The starting design was a 74-residue minibinder that laid two helices against a flavin reductase from Plantactinospora. All structures and binding outcomes described here came from prediction, and none was measured.

Target sequence: MNINEPGRPHVPLRPLWLCRSCTAAWPCPTARNRLPVEYHADPVGLHRYLAAMLQAAIDDLYRLSPDPGPDPAIMYARFLAWVRPRLLITRARLRIDASGNWCRPRGGPPSAKPRTGGEMPGGPD

Starting binder sequence: NEEKRRRNERQLKEIKIIFIDILKKLYKIIKKNVRDAFPGEDEDDIKRKIKRRFEKIVGLFKKMFEIFEELVKE

Co-folded model of the target and the binder:
């Protein structure tokens, strides 16, 4: 099992903003699955990264098709709207996976949801 | 943790600059799209359509920025 085997990167191919690996509109389904895992400890950083990508994509796609240009609501939804729900799901799944069956909580935030039985989920970041 | 907080505040400032630039670009696109989609409509109606669409996008970005402010809070 070689987890370091080079895989095809699911990164955008400019100026069309198709995924280099699967040719779906970027962020592609694979990117949407992988980015929240990669950034689970840096949610602000993920949003910053995707905001910068949205900034560049608006310029590229408008230049390619200015009449009509890219729909603003669709672009926001494509790059940003999905991120927070996916981060929440990913962080919850990582807590379950790490516990196996609830092992050791970290020190919690002020509004942590304590678990009956004395174990608590890890704190936010 | 204070270093993390300072880093997050810097990231928030950078995100805000990016958001403002994005909103400027989207406003121009909204204006063009509305005028192209509703030729011959009254100018006041055109202005209202542009404002309504832009305000919806601004609202989405403000909600997201509020989430960022919450994320940097202890």
């Amino acid at each position: 099992m070689n987890i370091n085997e080079p895989g095809r990167p699911h990164v955008p191919l400019r100026p069309l903003w198709l995924c280099r690996s699967c040719t779906a509109a970027w962020p592609c389904p694979t990117a949407r699955n992988r980015l929240p895992v990669e950034y689970h400890a840096d949610p602000v950083g993920l949003h910053r990264y995707l905001a910068a990508m949205l900034q560049a994509a608006i310029d590229d796609l408008y230049r390619l098709s200015p009449d009509p240009g890219p729909d603003p609501a669709i672009m926001y939804a494509r790059f940003l709207a999905w991120v927070r729900p996916r981060l929440l799901i990913t962080r919850a799944r990582l807590r379950i996976d790490a516990s196996g069956n609830w092992c050791r909580p970290r020190g919690g935030p002020p509004s942590a949801k304590p678990r009956t039985g004395g174990e608590m989920p890890g704190g936010p970041d | 943790n204070e270093e993390k907080r300072r880093r997050n505040e810097r990231q928030l400032k950078e995100i805000k600059i990016i958001f403002i630039d994005i909103l400027k670009k989207l406003y121009k696109i909204i204006k063009k799209n509305v005028r192209d989609a509703f030729p011959g409509e009254d100018e006041d109606d055109i202005k209202r359509k542009i404002k309504r669409r832009f305000e919806k996008i601004v609202g989405l970005f403000k909600k997201m920025f509020e989430i960022f402010e919450e994320l940097v809070k202890e």

The binder's first helix ran along the target's helical surface from V44 to Y62 and reached the loop around P68. Its hydrophobic side chains were flanked by salt bridges from binder E14 to target R48 and from binder K25 to target D59. The second helix covered target P72, A73, Y76, L80 and R84, ending beside target H47, P43 and V44.

## Candidate 1: position 25

The first substitution, K to R at position 25, worsened predicted binding. Binder K25 had rested against target I58 and paired with D59, whereas the arginine variant could not be placed confidently. Since the charge was retained, side-chain shape probably mattered.

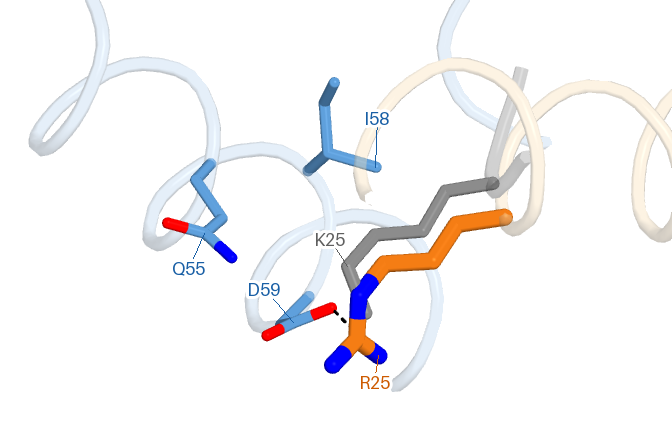
K to R at position 25 is shown with the old side chain in gray, the new one in orange, and target Q55, I58 and D59 in blue. Each close-up shows one of several predicted models, with close polar atoms joined by dashes; the text follows the consensus of the predictions, so the two can differ.

## Candidate 2: position 33

With N to Q at position 33, modelled engagement improved relative to the running best. Binder N33 had only grazed the target loop, but Q33 formed a hydrogen bond to the backbone of target P68. One extra methylene apparently brought the amide within reach. The substitution was carried forward.

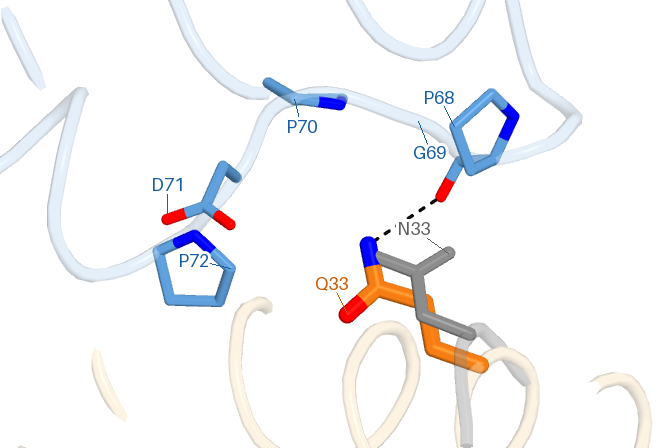
N to Q at position 33 is shown beside target P68 through P72.

## Candidate 3: position 15

The outcome of I to K at position 15 was a large loss of predicted binding. Binder I15 had lain against target R48, and the variant had no reliable binding mode. Lysine plausibly traded nonpolar packing for repulsion between positive charges.

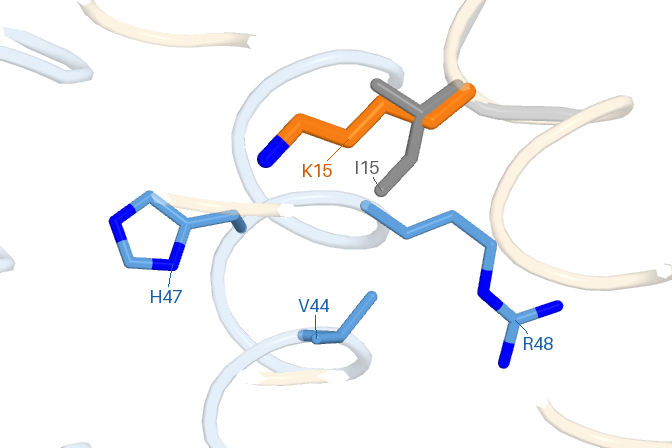
I to K at position 15 is overlaid on the earlier design's pose, with target V44, H47 and R48.

## Candidate 4: position 21

When D to H at position 21 was introduced, computed binding declined sharply. Binder D21 had hydrogen-bonded to target Q55, and no convincing complex emerged with histidine. The bulkier ring may have been unable to reproduce that bond's geometry.

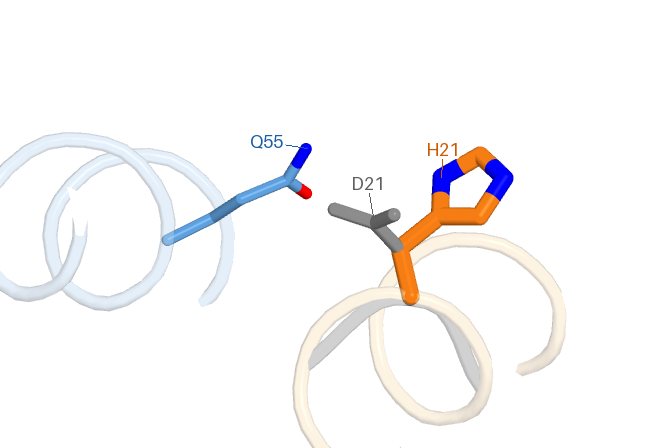
D to H at position 21 is shown with target Q55.

## Candidate 5: position 29

Substituting I to W at position 29 yielded a binder expected to grip about as firmly as the running best. Tryptophan kept the contact with target Y62 and exchanged P70 for G69 and P72. Binder F19, I22 and L26 gained contacts, while binder I30 lost target P72. These shifts seemingly balanced, and I29 was retained.

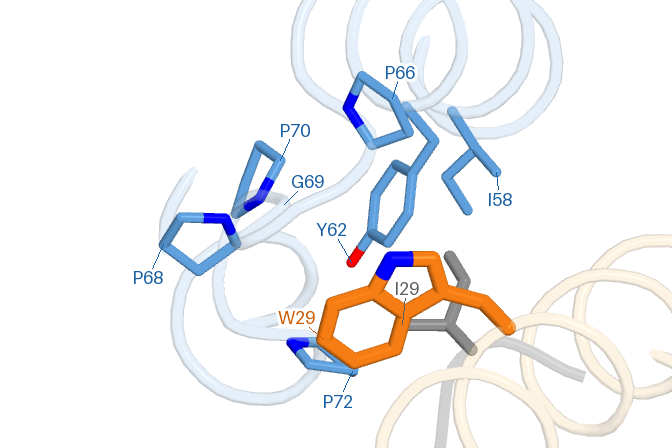
I to W at position 29 is shown among target residues including Y62, G69, P70 and P72.

## Candidate 6: position 22

For I to N at position 22, the prediction was much weaker binding. Binder I22 had nestled against target A51, L54 and Q55, and the variant found no dependable placement. A polar amide probably suited this largely nonpolar patch poorly.

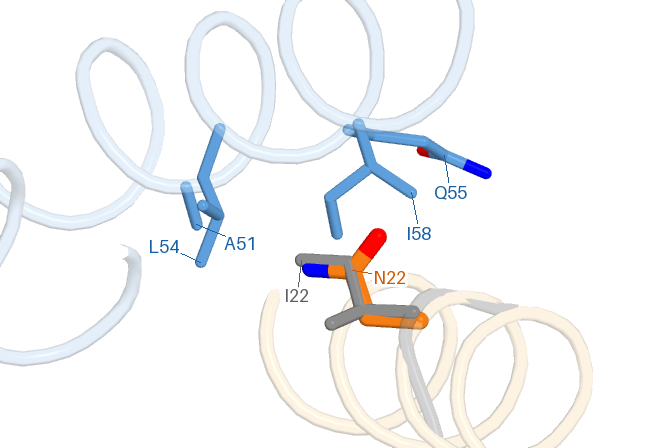
I to N at position 22 is shown with target A51, L54, Q55 and I58.

## Candidate 7: position 33

With Q to W at position 33, modelled engagement fell far below the running best. Tryptophan lay against target P68, G69, P70 and P72 but lacked glutamine's hydrogen bond to the backbone. Broader contact apparently could not replace a well-placed polar group.

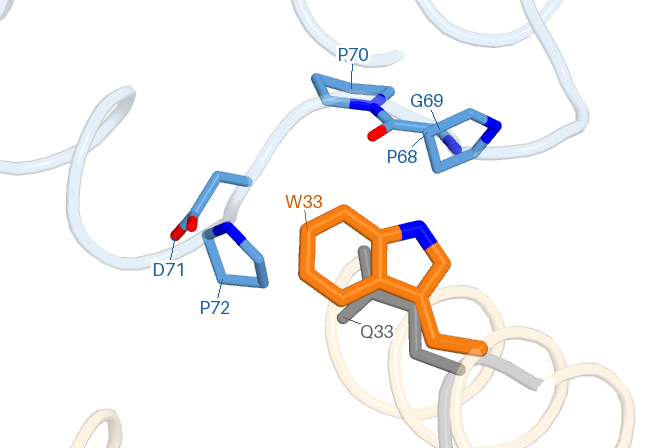
Q to W at position 33 is shown beside target P68 through P72.

## Candidate 8: position 22

The outcome of I to S at position 22 was a large loss of predicted binding. Isoleucine's fit against target A51, L54 and Q55 again gave way to an uncertain pose. Together, serine and asparagine suggested a need for hydrophobic bulk here.

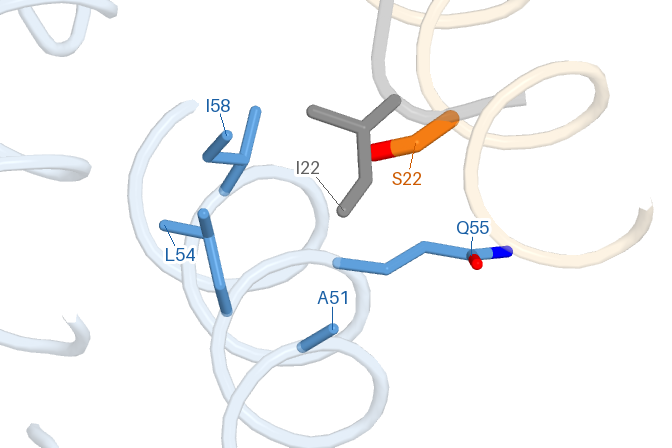
I to S at position 22 is shown with target A51, L54, Q55 and I58.

## Candidate 9: position 61

When F to M at position 61 entered the running best, computed binding declined. Binder F61 had touched both target Y76 and L80, while methionine reached only Y76. The broad, rigid ring probably filled this space better than a flexible chain.

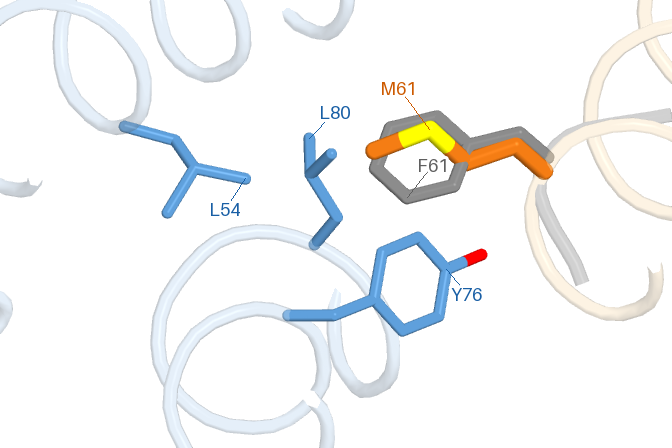
F to M at position 61 is shown with target L54, Y76 and L80.

## Candidate 10: position 21

Substituting D to N at position 21 gave a binder expected to hold less firmly. The hydrogen bond to target Q55 dwindled to a glancing contact. Because asparagine nearly matches aspartate in size, the carboxylate's strength as an acceptor was a likely explanation, consistent with the histidine result.

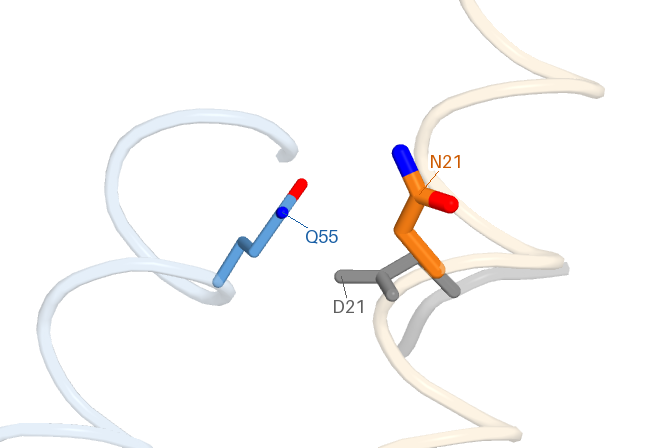
D to N at position 21 is shown with target Q55.

## Candidate 11: position 18

For I to R at position 18, predicted binding worsened greatly. Binder I18 had sat against target A51, and the variant could not be positioned with confidence. Close packing over alanine presumably left little room for a long, charged side chain.

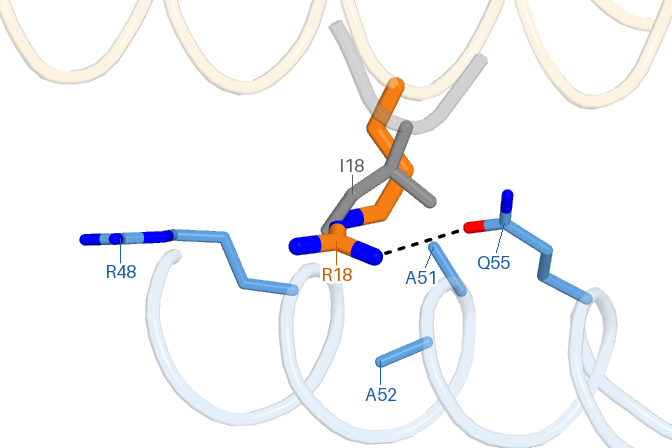
I to R at position 18 is shown with target R48, A51, A52 and Q55.

## Candidate 12: position 11

With Q to F at position 11, modelled engagement was greatly reduced. Binder Q11 had leaned on target V44, and no trustworthy pose was found for the variant. Phenylalanine can pack well against valine, so that contact did not explain the loss.

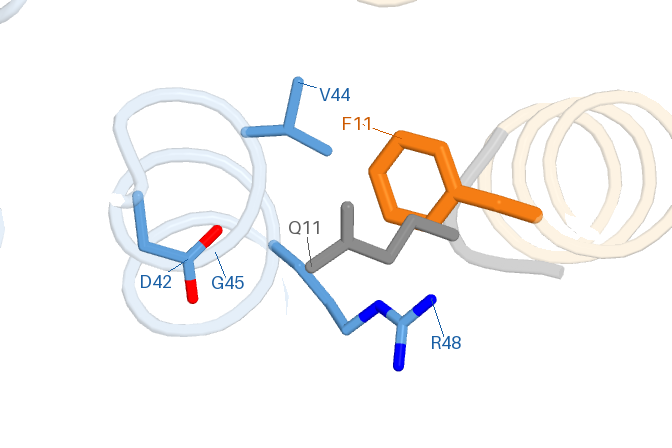
Q to F at position 11 is shown with target D42, V44, G45 and R48.

## Candidate 13: position 36

The outcome of D to R at position 36 was a gain in predicted binding. Binder D36 had placed a negative charge near target D67, whereas R36 lay against that residue and formed a salt bridge. Nearby, binder K32 gained a hydrogen bond to target Y62, and binder Q33 settled against target P68. Turning repulsion into attraction probably steadied this end of the interface. R36 joined Q33 in the running best.

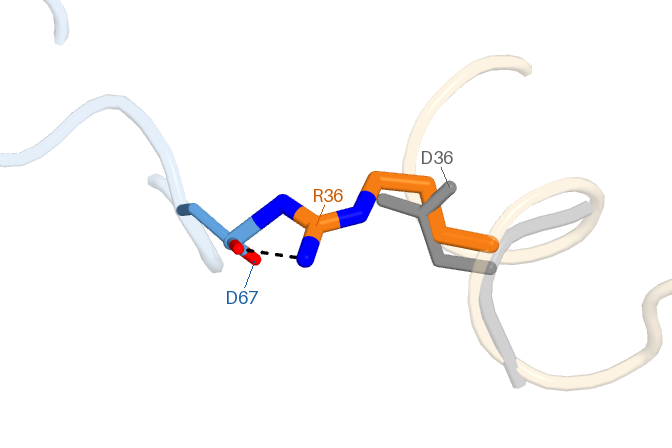
D to R at position 36 is shown with target D67.

## Candidate 14: position 25

When K to H at position 25 was introduced, computed binding dropped steeply. Lysine's contacts with target I58 and D59 gave way to a poorly defined complex. Histidine is shorter and mostly neutral, so this result and the arginine variant suggested that both lysine's charge and its shape counted.

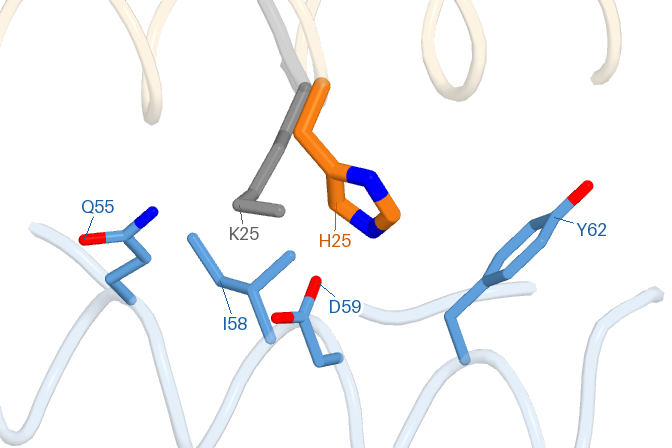
K to H at position 25 is shown with target Q55, I58, D59 and Y62.

## Candidate 15: position 60

Substituting L to V at position 60 yielded a binder expected to grip far less firmly. Valine still touched target Y76, but the backbone hydrogen bond to that residue disappeared. Shorter, beta-branched and less favorable in helices, valine may have shifted the local geometry.

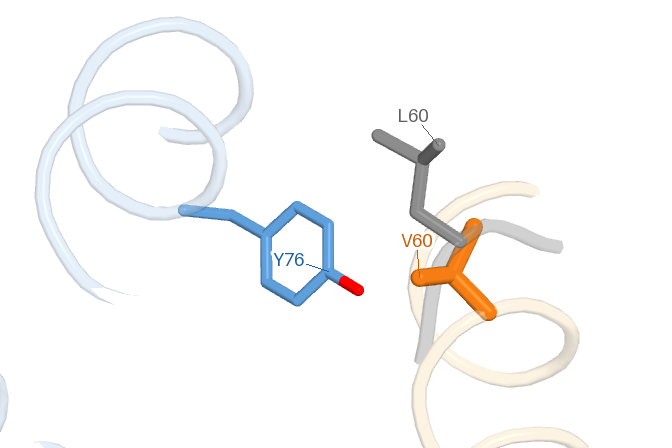
L to V at position 60 is shown with target Y76.

## Candidate 16: position 68

For F to D at position 68, predicted binding improved greatly. Phenylalanine had simply rested against target H47, while aspartate kept the contact and added a hydrogen bond, suggesting that this histidine preferred a polar partner. Binder I15, I22 and I29 also gained contacts with target H47, I58 and G69, respectively, although binder Q33 lost its bond to the target P68 backbone. D68 was carried forward.

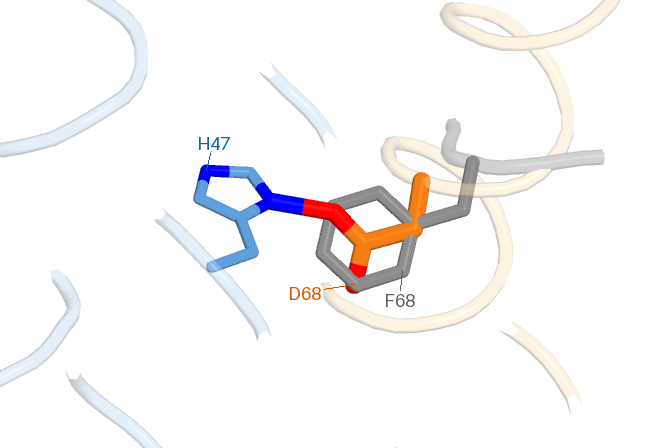
F to D at position 68 is shown with target H47.

## Candidate 17: position 8

With N to G at position 8, modelled engagement was comparable to the running best. Binder N8 had only brushed target D42 and V44, and glycine made no lasting contact. Changes elsewhere were mixed, including a new hydrogen bond from binder Q11 to target D42 and lost packing between binder I22 and target I58. The position appeared peripheral, and N8 was retained.

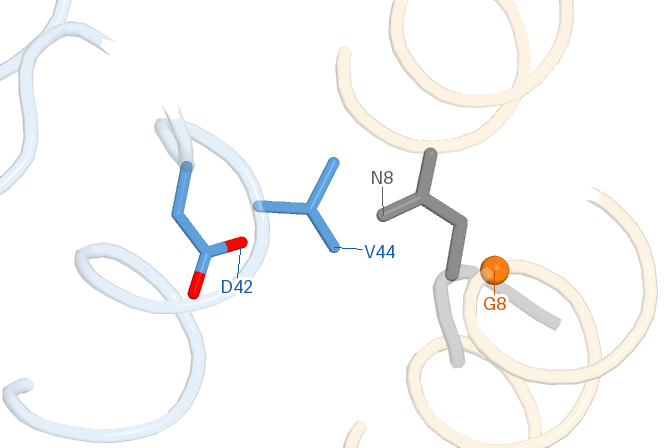
N to G at position 8 is shown with target D42 and V44.

## The resulting design

The best design overall was candidate 16, which combined N to Q at position 33, D to R at position 36 and F to D at position 68. Its interface was modelled confidently, and its predicted binding was far better than that of the starting design.

Final binder sequence: NEEKRRRNERQLKEIKIIFIDILKKLYKIIKKQVRRAFPGEDEDDIKRKIKRRFEKIVGLFKKMFEIDEELVKE

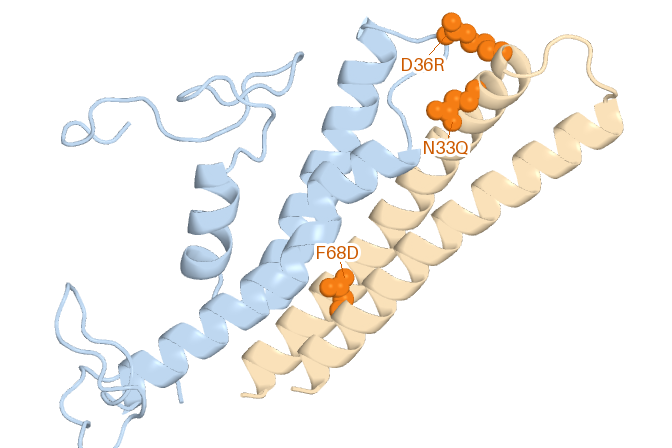
The final complex is shown with the target in pale blue, the binder in pale orange, and side chains that differ from the start as orange spheres.

The predictions favored a hydrophobic center, with binder I15, I18 and I22 along the target helix from H47 to I58, and binder L60 and F61 against target Y76. Around it they favored specific polar partners: binder D21 for target Q55, binder K25 for target D59, and binder D68 for target H47. At the loop they preferred binder Q33 and R36, which in the final model hydrogen-bonded to target D71 and the backbone of target D67, respectively. Binder positions 8 and 29 each tolerated the one alternative tried.

The predictions argued against positive charge at binder positions 15 and 18, small polar residues at 22, aromatic bulk at 11 and 33, and an acid facing target D67. Even conservative substitutions at binder positions 21, 25, 60 and 61 weakened modelled binding, suggesting that these sites called for a particular side chain as well as the appropriate chemical class.